# Substitutions in a nanobody against a RelE/ParE family toxin

The surface covered by this nanobody combined a strand near the target's N-terminus with helical faces, where hydrophobic side chains lay among charged ones. The target was a type II toxin-antitoxin system RelE/ParE family toxin from Hymenobacter. All structures and outcomes described here were computed, and none was measured.

Target sequence: MVQVRWTSGAPEELAQVRDYARQLSPKYAEQLIERLIERTDALVNFIRLGRIVPEYGDAAVRELLDGRYRIMYEIVSEERVDIIHIHSTAKPLPDRE

Starting nanobody: QVQLQESGGGLVQAGGSLRLSCAASGRISLNYILGWFRQAPGKEREFVAAVDWSGGTTYNADSVKGRFTISRDNAKNTVSLQMNSLKPEDTAVYYCAAGVGESALPRKYFYWGQGTQVTVSS

Structure prediction before any mutation:
Amino acid sequence: MVQVRWTSGAPEELAQVRDYARQLSPKYAEQLIERLIERTDALVNFIRLGRIVPEYGDAAVRELLDGRYRIMYEIVSEERVDIIHIHSTAKPLPDRE
Amino acid sequence: QVQLQESGGGLVQAGGSLRLSCAASGRISLNYILGWFRQAPGKEREFVAAVDWSGGTTYNADSVKGRFTISRDNAKNTVSLQMNSLKPEDTAVYYCAAGVGESALPRKYFYWGQGTQVTVSS
Repeated sequence: MVQVRWTSGAPEELAQVRDYARQLSPKYAEQLIERLIERTDALVNFIRLGRIVPEYGDAAVRELLDGRYRIMYEIVSEERVDIIHIHSTAKPLPDRE
Repeated sequence: QVQLQESGGGLVQAGGSLRLSCAASGRISLNYILGWFRQAPGKEREFVAAVDWSGGTTYNADSVKGRFTISRDNAKNTVSLQMNSLKPEDTAVYYCAAGVGESALPRKYFYWGQGTQVTVSS
């Protein structure tokens, strides 16, 4: 079974997304966080589901899109992917880690 | 969505044992870290123990290491906390929580149970 891990800045970035969304609506924030986490479940079966991140051009660094959010992940091996960033499309990408 | 329900709390004498259980229901991501926090009156929530889904690796706070054992039953979607050698300092409301990534920080846990009271008398 493919391991999906949350590493680098992604856990903190997800918490920041929740905090920001709570200012608008606590219910919306709950739904958004659940949706973003659930989007990554498909990677257990399909590690290349996400598109290659255009800014990096590295076939091992991919992303799933969910509205304004980019869920960036790295294919570490055929049996492990790391969720490395949750990023709003309105913000510049951080450096790779 | 994920829902968490704790059970097994109660009153116990110092030196005694309790086993807490947390039932998880709803859609359970394989990516979750499941854990226990506790909160005594007037204090902040304190990390107790967690187990990751992918490898079953466990993490314990220093204050409970050697006394508390966290375990996961994936078939039953439950997480348990065996608490041995209990001390009055362990008195708190114990919360089950689910989050992502390895952390002792409550902000990285996104789903919380309602809590179960544990009282350790001297």

Numbering runs sequentially along each chain, without an antibody numbering scheme. Each mutant was made from the working design, the best so far, and compared with it.

## R27Y and V100Y

In the binder's CDR1, R27 lay against target E38 and formed a salt bridge with D41, while V100 in CDR3 packed on target W6, P11 and I37. With tyrosine at both positions, computed binding fell sharply. No reliable pose emerged. Crowding at 100 was plausible, but the two effects could not be separated.

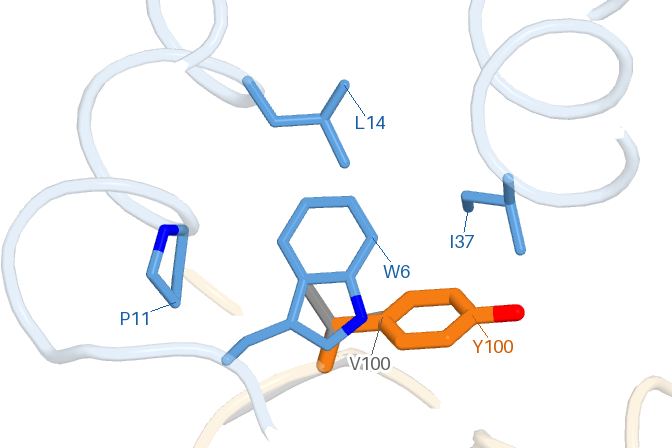
V100Y beside target W6, P11, L14 and I37, with the old side chain gray, the new one orange and target residues blue. Each close-up shows one of several predicted models, with close polar atoms joined by dashes; the text follows the consensus of the predictions, so the two can differ.

## S29Y and R107K

S29 in CDR1 hydrogen-bonded to target D41. R107 in CDR3 formed salt bridges with target E12 and D19, and a backbone hydrogen bond with the like-charged R18. This mutant was a poorer predicted binder, and its placement was uncertain. Lysine kept the charge, so arginine's shape or the small serine may have mattered.

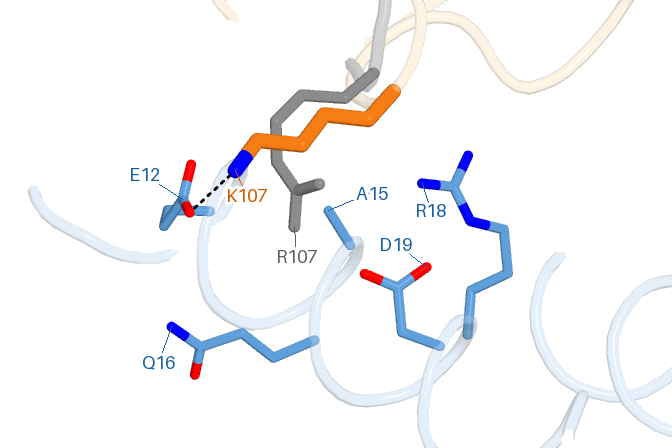
R107K with target E12, A15, Q16, R18 and D19.

## N31F, S54D and R107S

N31 in CDR1 rested on target V4 and hydrogen-bonded to T40, S54 in CDR2 grazed target Q3 and R5, and R107 held its salt bridges. Computed binding went down. F31 packed on target I37, D54 found no steady partner, and S107 only brushed target A15 and R18. The lost polar contacts probably outweighed the new packing.

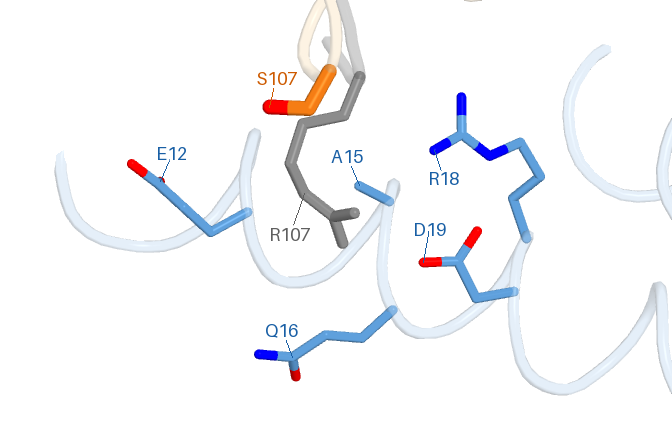
R107S with target E12, A15, Q16, R18 and D19.

## S54N and R107I

The same lightly engaged serine and salt-bridging arginine now became asparagine and isoleucine. The result was expected to be a weaker binder. N54 skimmed target M1 and Q3, and I107 packed on target A15 but could not pair with the acids. Binder R27 also lost its bridge to target D41, suggesting a cost in charge pairing at both loops.

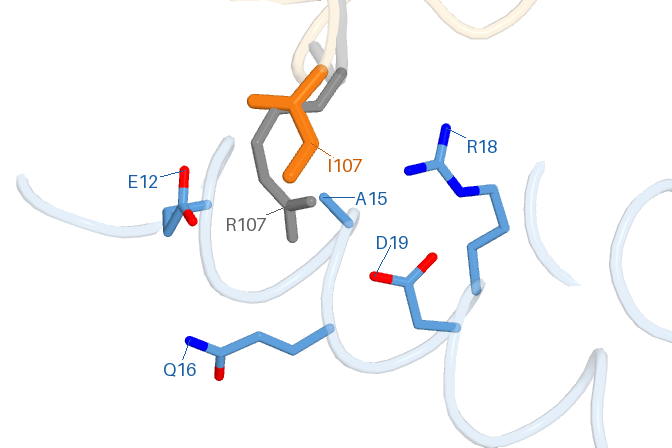
R107I with target E12, A15, Q16, R18 and D19.

## V100W and F110W

V100 sat on target W6, P11 and I37, and F110, also in CDR3, on target L14, A15, R18 and I33. Two tryptophans made a much poorer predicted binder, with no dependable pose. One or both may have been too bulky for these neighbouring patches.

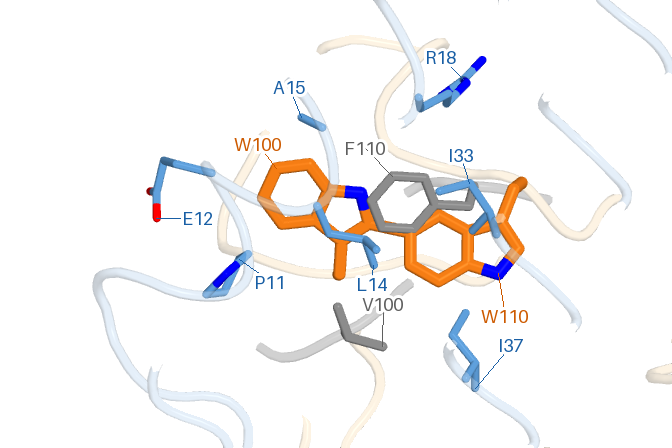
V100W and F110W with target P11, E12, L14, A15, R18, I33 and I37.

## V100A

This lone substitution shortened the valine that touched target W6, P11 and I37. Computed binding dropped steeply, and the nanobody could not be placed with confidence. Alanine probably left too little hydrophobic surface to fill the site.

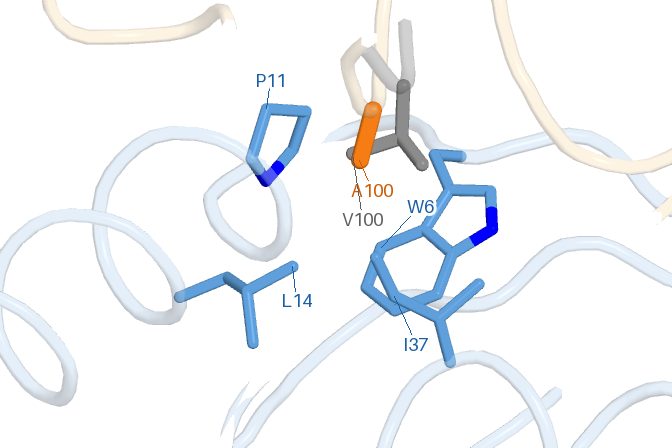
V100A with target W6, P11, L14 and I37.

## Y32F

Y32 in CDR1 packed on target I37. Removing its hydroxyl gave a better predicted binder, which became the working design. F32 kept the same contact, so the contacts alone did not explain the gain, though a less polar ring may have suited the isoleucine.

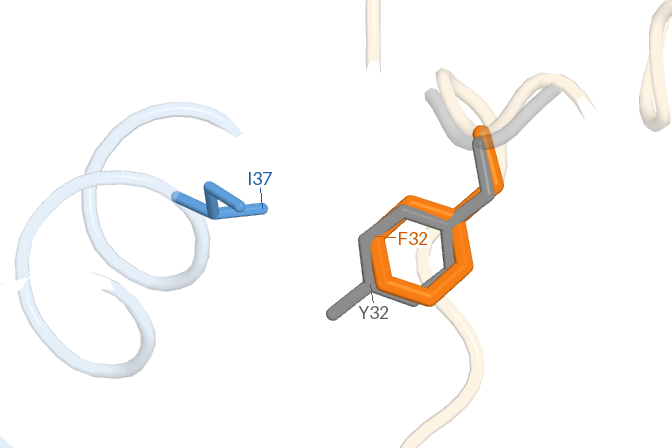
Y32F beside target I37.

## G55T and K108V

G55 in CDR2 had no steady contact, while K108 in CDR3 lay against target P11 and E12. Computed binding went up, and both substitutions were carried forward. T55 grazed target Q3 and V108 packed on target P11, although the binder's framework Q1 lost its backbone hydrogen bond to target E34. Valine may have suited the nonpolar proline ring, but neither change was tested alone.

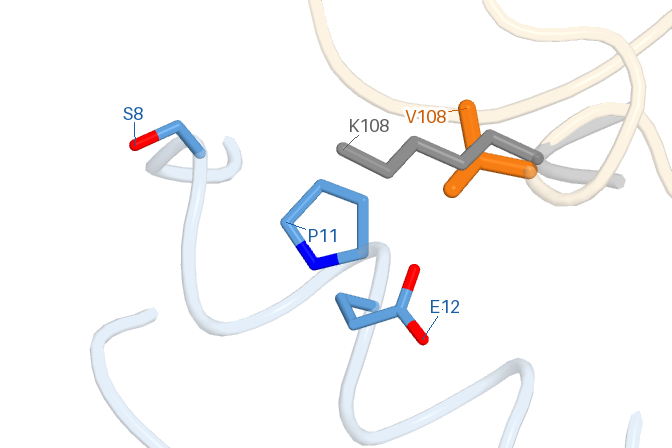
K108V with target S8, P11 and E12.

## R27Y

By now R27 packed on target E38 and formed salt bridges with both E38 and D41. With tyrosine there, computed binding was essentially unchanged, and arginine was retained. Y27 preserved the packing and hydrogen-bonded to target D41, so positive charge seemed dispensable. This also pointed to V100Y as the likelier problem in the first mutant.

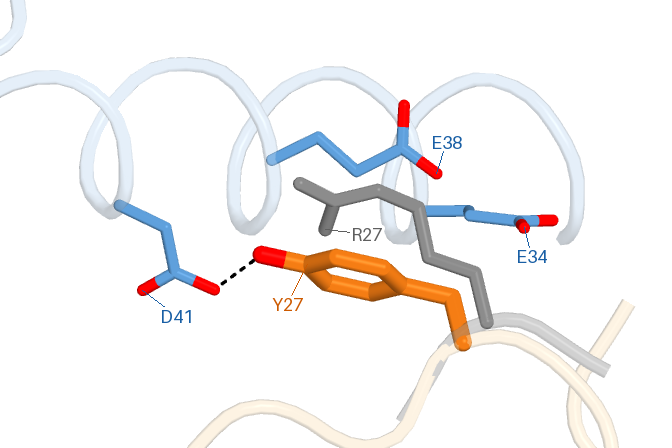
R27Y with target E34, E38 and D41.

## N31Q and V100L

N31 touched target V4 and hydrogen-bonded to T40 and D41, while V100 occupied the target's W6, P11 and I37 patch. Lengthening both produced a far poorer predicted binder. The pose changed: Q31 lay on target A15 and D19, hydrogen-bonding to R18 and D19, and L100 met target L14 and A15. Either longer side chain might have upset the original fit.

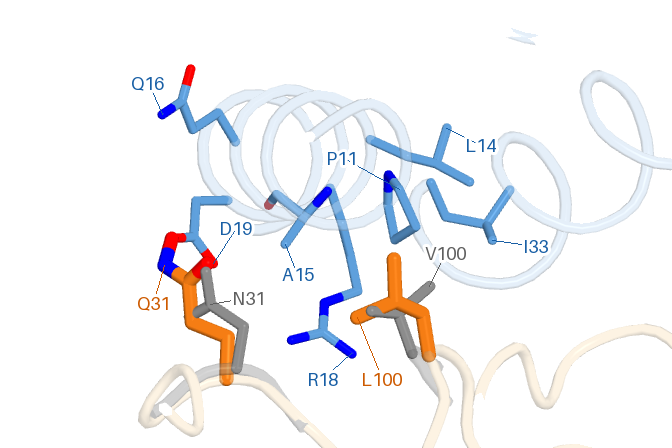
N31Q and V100L, with the old binder laid onto the new pose, among target P11, L14, A15, Q16, R18, D19 and I33.

## R27I and E102R

R27 paired with target E38 and D41, whereas E102 in CDR3 had no steady partner. This mutant was expected to be a much weaker binder. In an altered pose, I27 had no lasting contact, and R102 packed on target E30 and formed a salt bridge with E34. Isoleucine could not hydrogen-bond as arginine and tyrosine had, and the charge reversal may have favored the shift.

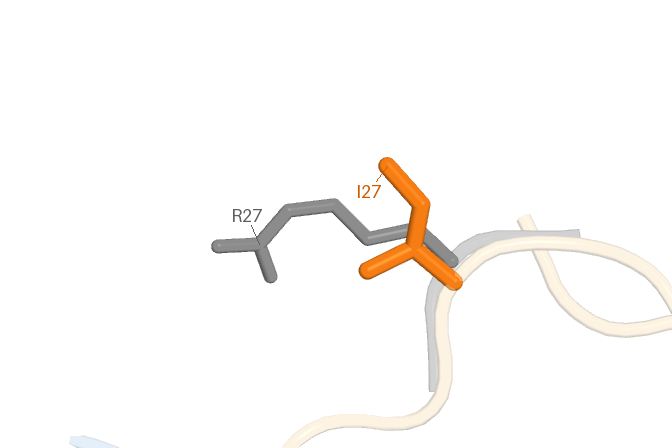
R27I, with the old binder laid onto the new pose and no target residue near enough to draw.

## L30S and L105D

L30 in CDR1 only brushed target M1 and D41, and L105 in CDR3 made no steady contact. Replacing both gave a better predicted binder and a new working design. S30 skimmed target D41 and V44, while D105 stayed unengaged. Binder Q1 regained its hydrogen bond to target E34, and binder V108 picked up target E12. Binder R107 lost its bridge to that glutamate, but also its close approach to target R18's positive charge. The benefit was probably indirect.

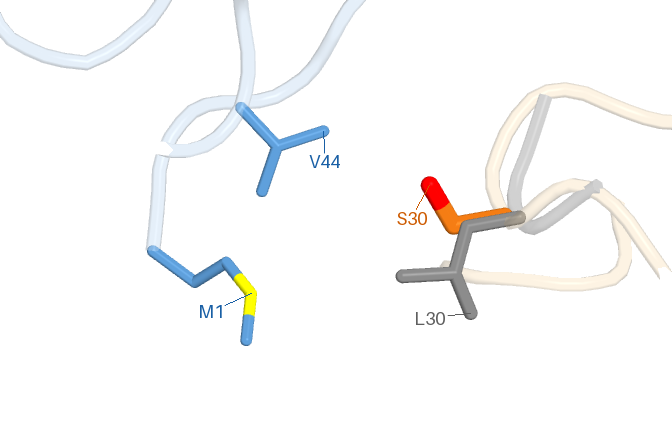
L30S with target M1 and V44.

## F110W and Y111D

F110 packed on target L14, A15, R18 and I33, and its CDR3 neighbour Y111 lightly touched target I33, E34 and I37. Computed binding went down a long way. W110 kept the same partners, but D111 had none, and binder Q1, R27 and N31 lost contacts with target E34, D41 and T40, respectively. The larger ring may have pushed the binder outward, or aspartate may have been repelled by target E34.

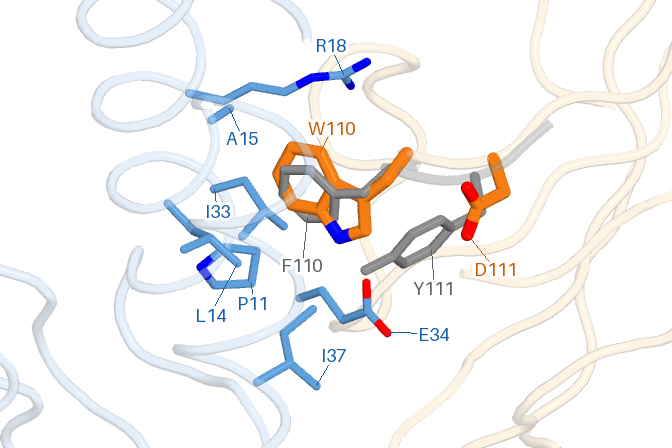
F110W and Y111D with target P11, L14, A15, R18, I33, E34 and I37.

## F110Y

Here a single hydroxyl was added to the ring covering target L14, A15, R18 and I33. The mutant was a poorer predicted binder. Y110 hydrogen-bonded to the backbone of target P11 and gained packing on I37, but lost R18, while binder Q1 stopped packing on target E34. The new bond apparently did not repay the cost of a polar group in this largely hydrophobic site.

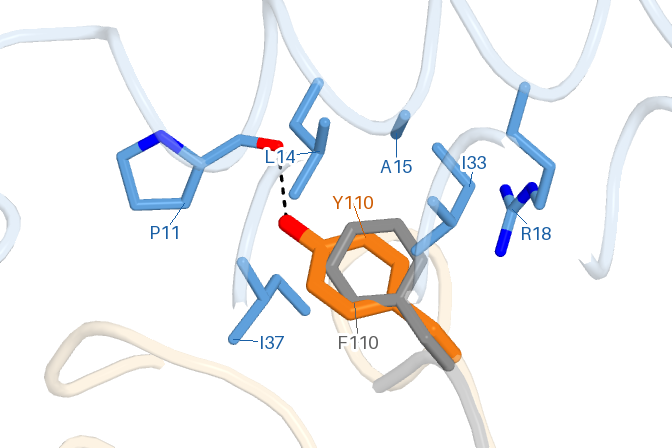
F110Y with target P11, L14, A15, R18, I33 and I37.

## N31S, D52G and V100L

N31 contacted target V4, T40 and D41, D52 in CDR2 grazed target Q3, and V100 packed on target W6, P11 and I37. Computed binding rose, and all three substitutions entered the working design. S31 hydrogen-bonded to the backbone of target V4, G52 had no steady contact, and L100 kept valine's partners. Leucine could therefore fit, which suggested that its earlier outcome reflected N31Q or the surrounding sequence. No one substitution could be credited with the gain.

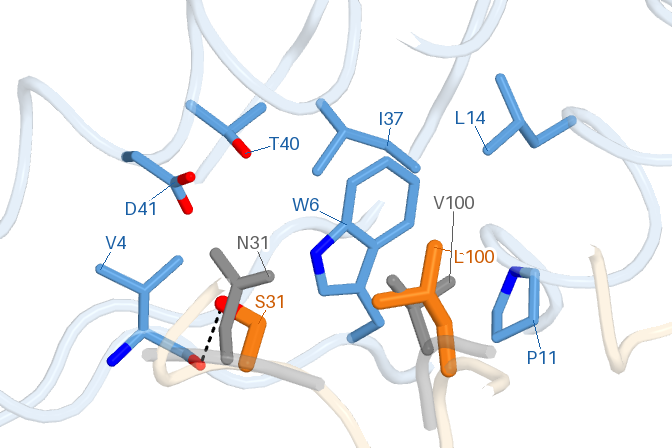
V100L and N31S with target V4, W6, P11, L14, I37, T40 and D41.

## S31D, F32L and E102D

S31 bonded to the target's V4 backbone, F32 packed on target I37, and E102 now formed a salt bridge with target R5. The mutant was expected to be a far weaker binder, and no trustworthy pose was found. A new charge near target D41, a lost aromatic ring and a shorter reach toward R5 could each have contributed.

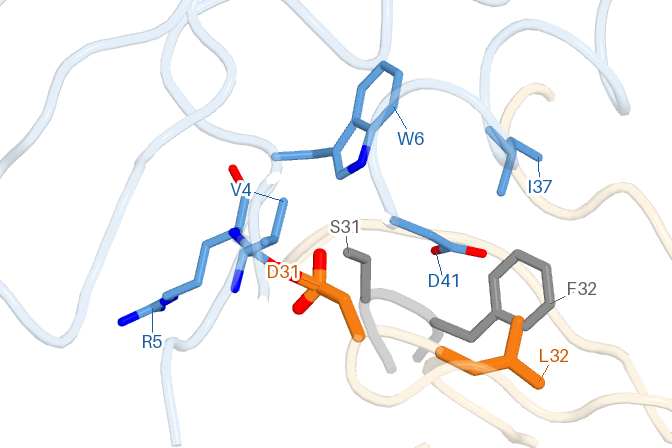
S31D and F32L with target V4, R5, W6, I37 and D41.

## What the predictions favored

The best design carried L30S, N31S, Y32F, D52G, G55T, V100L, L105D and K108V. It was a much better predicted binder than the start, with a confidently modelled interface.

Final nanobody: QVQLQESGGGLVQAGGSLRLSCAASGRISSSFILGWFRQAPGKEREFVAAVGWSTGTTYNADSVKGRFTISRDNAKNTVSLQMNSLKPEDTAVYYCAAGLGESADPRVYFYWGQGTQVTVSS

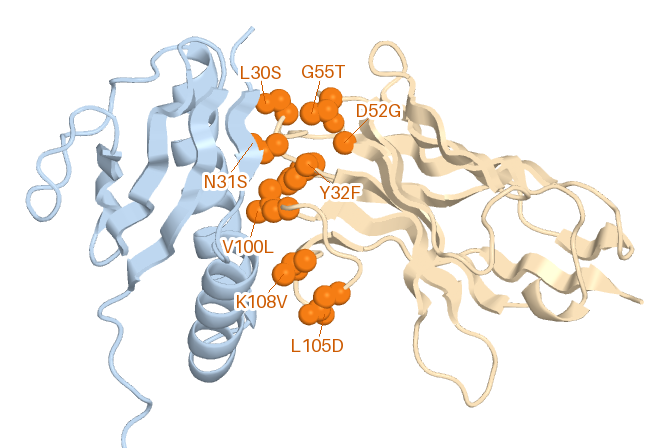
The final complex, with the target pale blue, the binder pale orange and side chains differing from the start as orange spheres.

The predictions favored a closely fitted hydrophobic center. Binder position 100 suited valine or leucine against target W6, P11 and I37. Phenylalanine was preferred to tyrosine both at 32, on target I37, and at 110, on target L14, A15, R18 and I33. Valine at 108 covered target P11 and E12.

Around that center, the favored design used polar groups: binder S29 to target D41, S31 to the target's V4 backbone, E102 to target R5, and Q1 to target E34. Position 27 accepted arginine or tyrosine against target E38. Arginine seemed worth keeping at 107, although it was never replaced alone and its final contact was a backbone hydrogen bond to target R18.

The clearest things to avoid were alanine at 100 and tyrosine at 110. Aromatics at 100, tryptophan at 110 and side chains larger than asparagine at 31 also appeared only in poorer predicted binders, though always alongside other substitutions.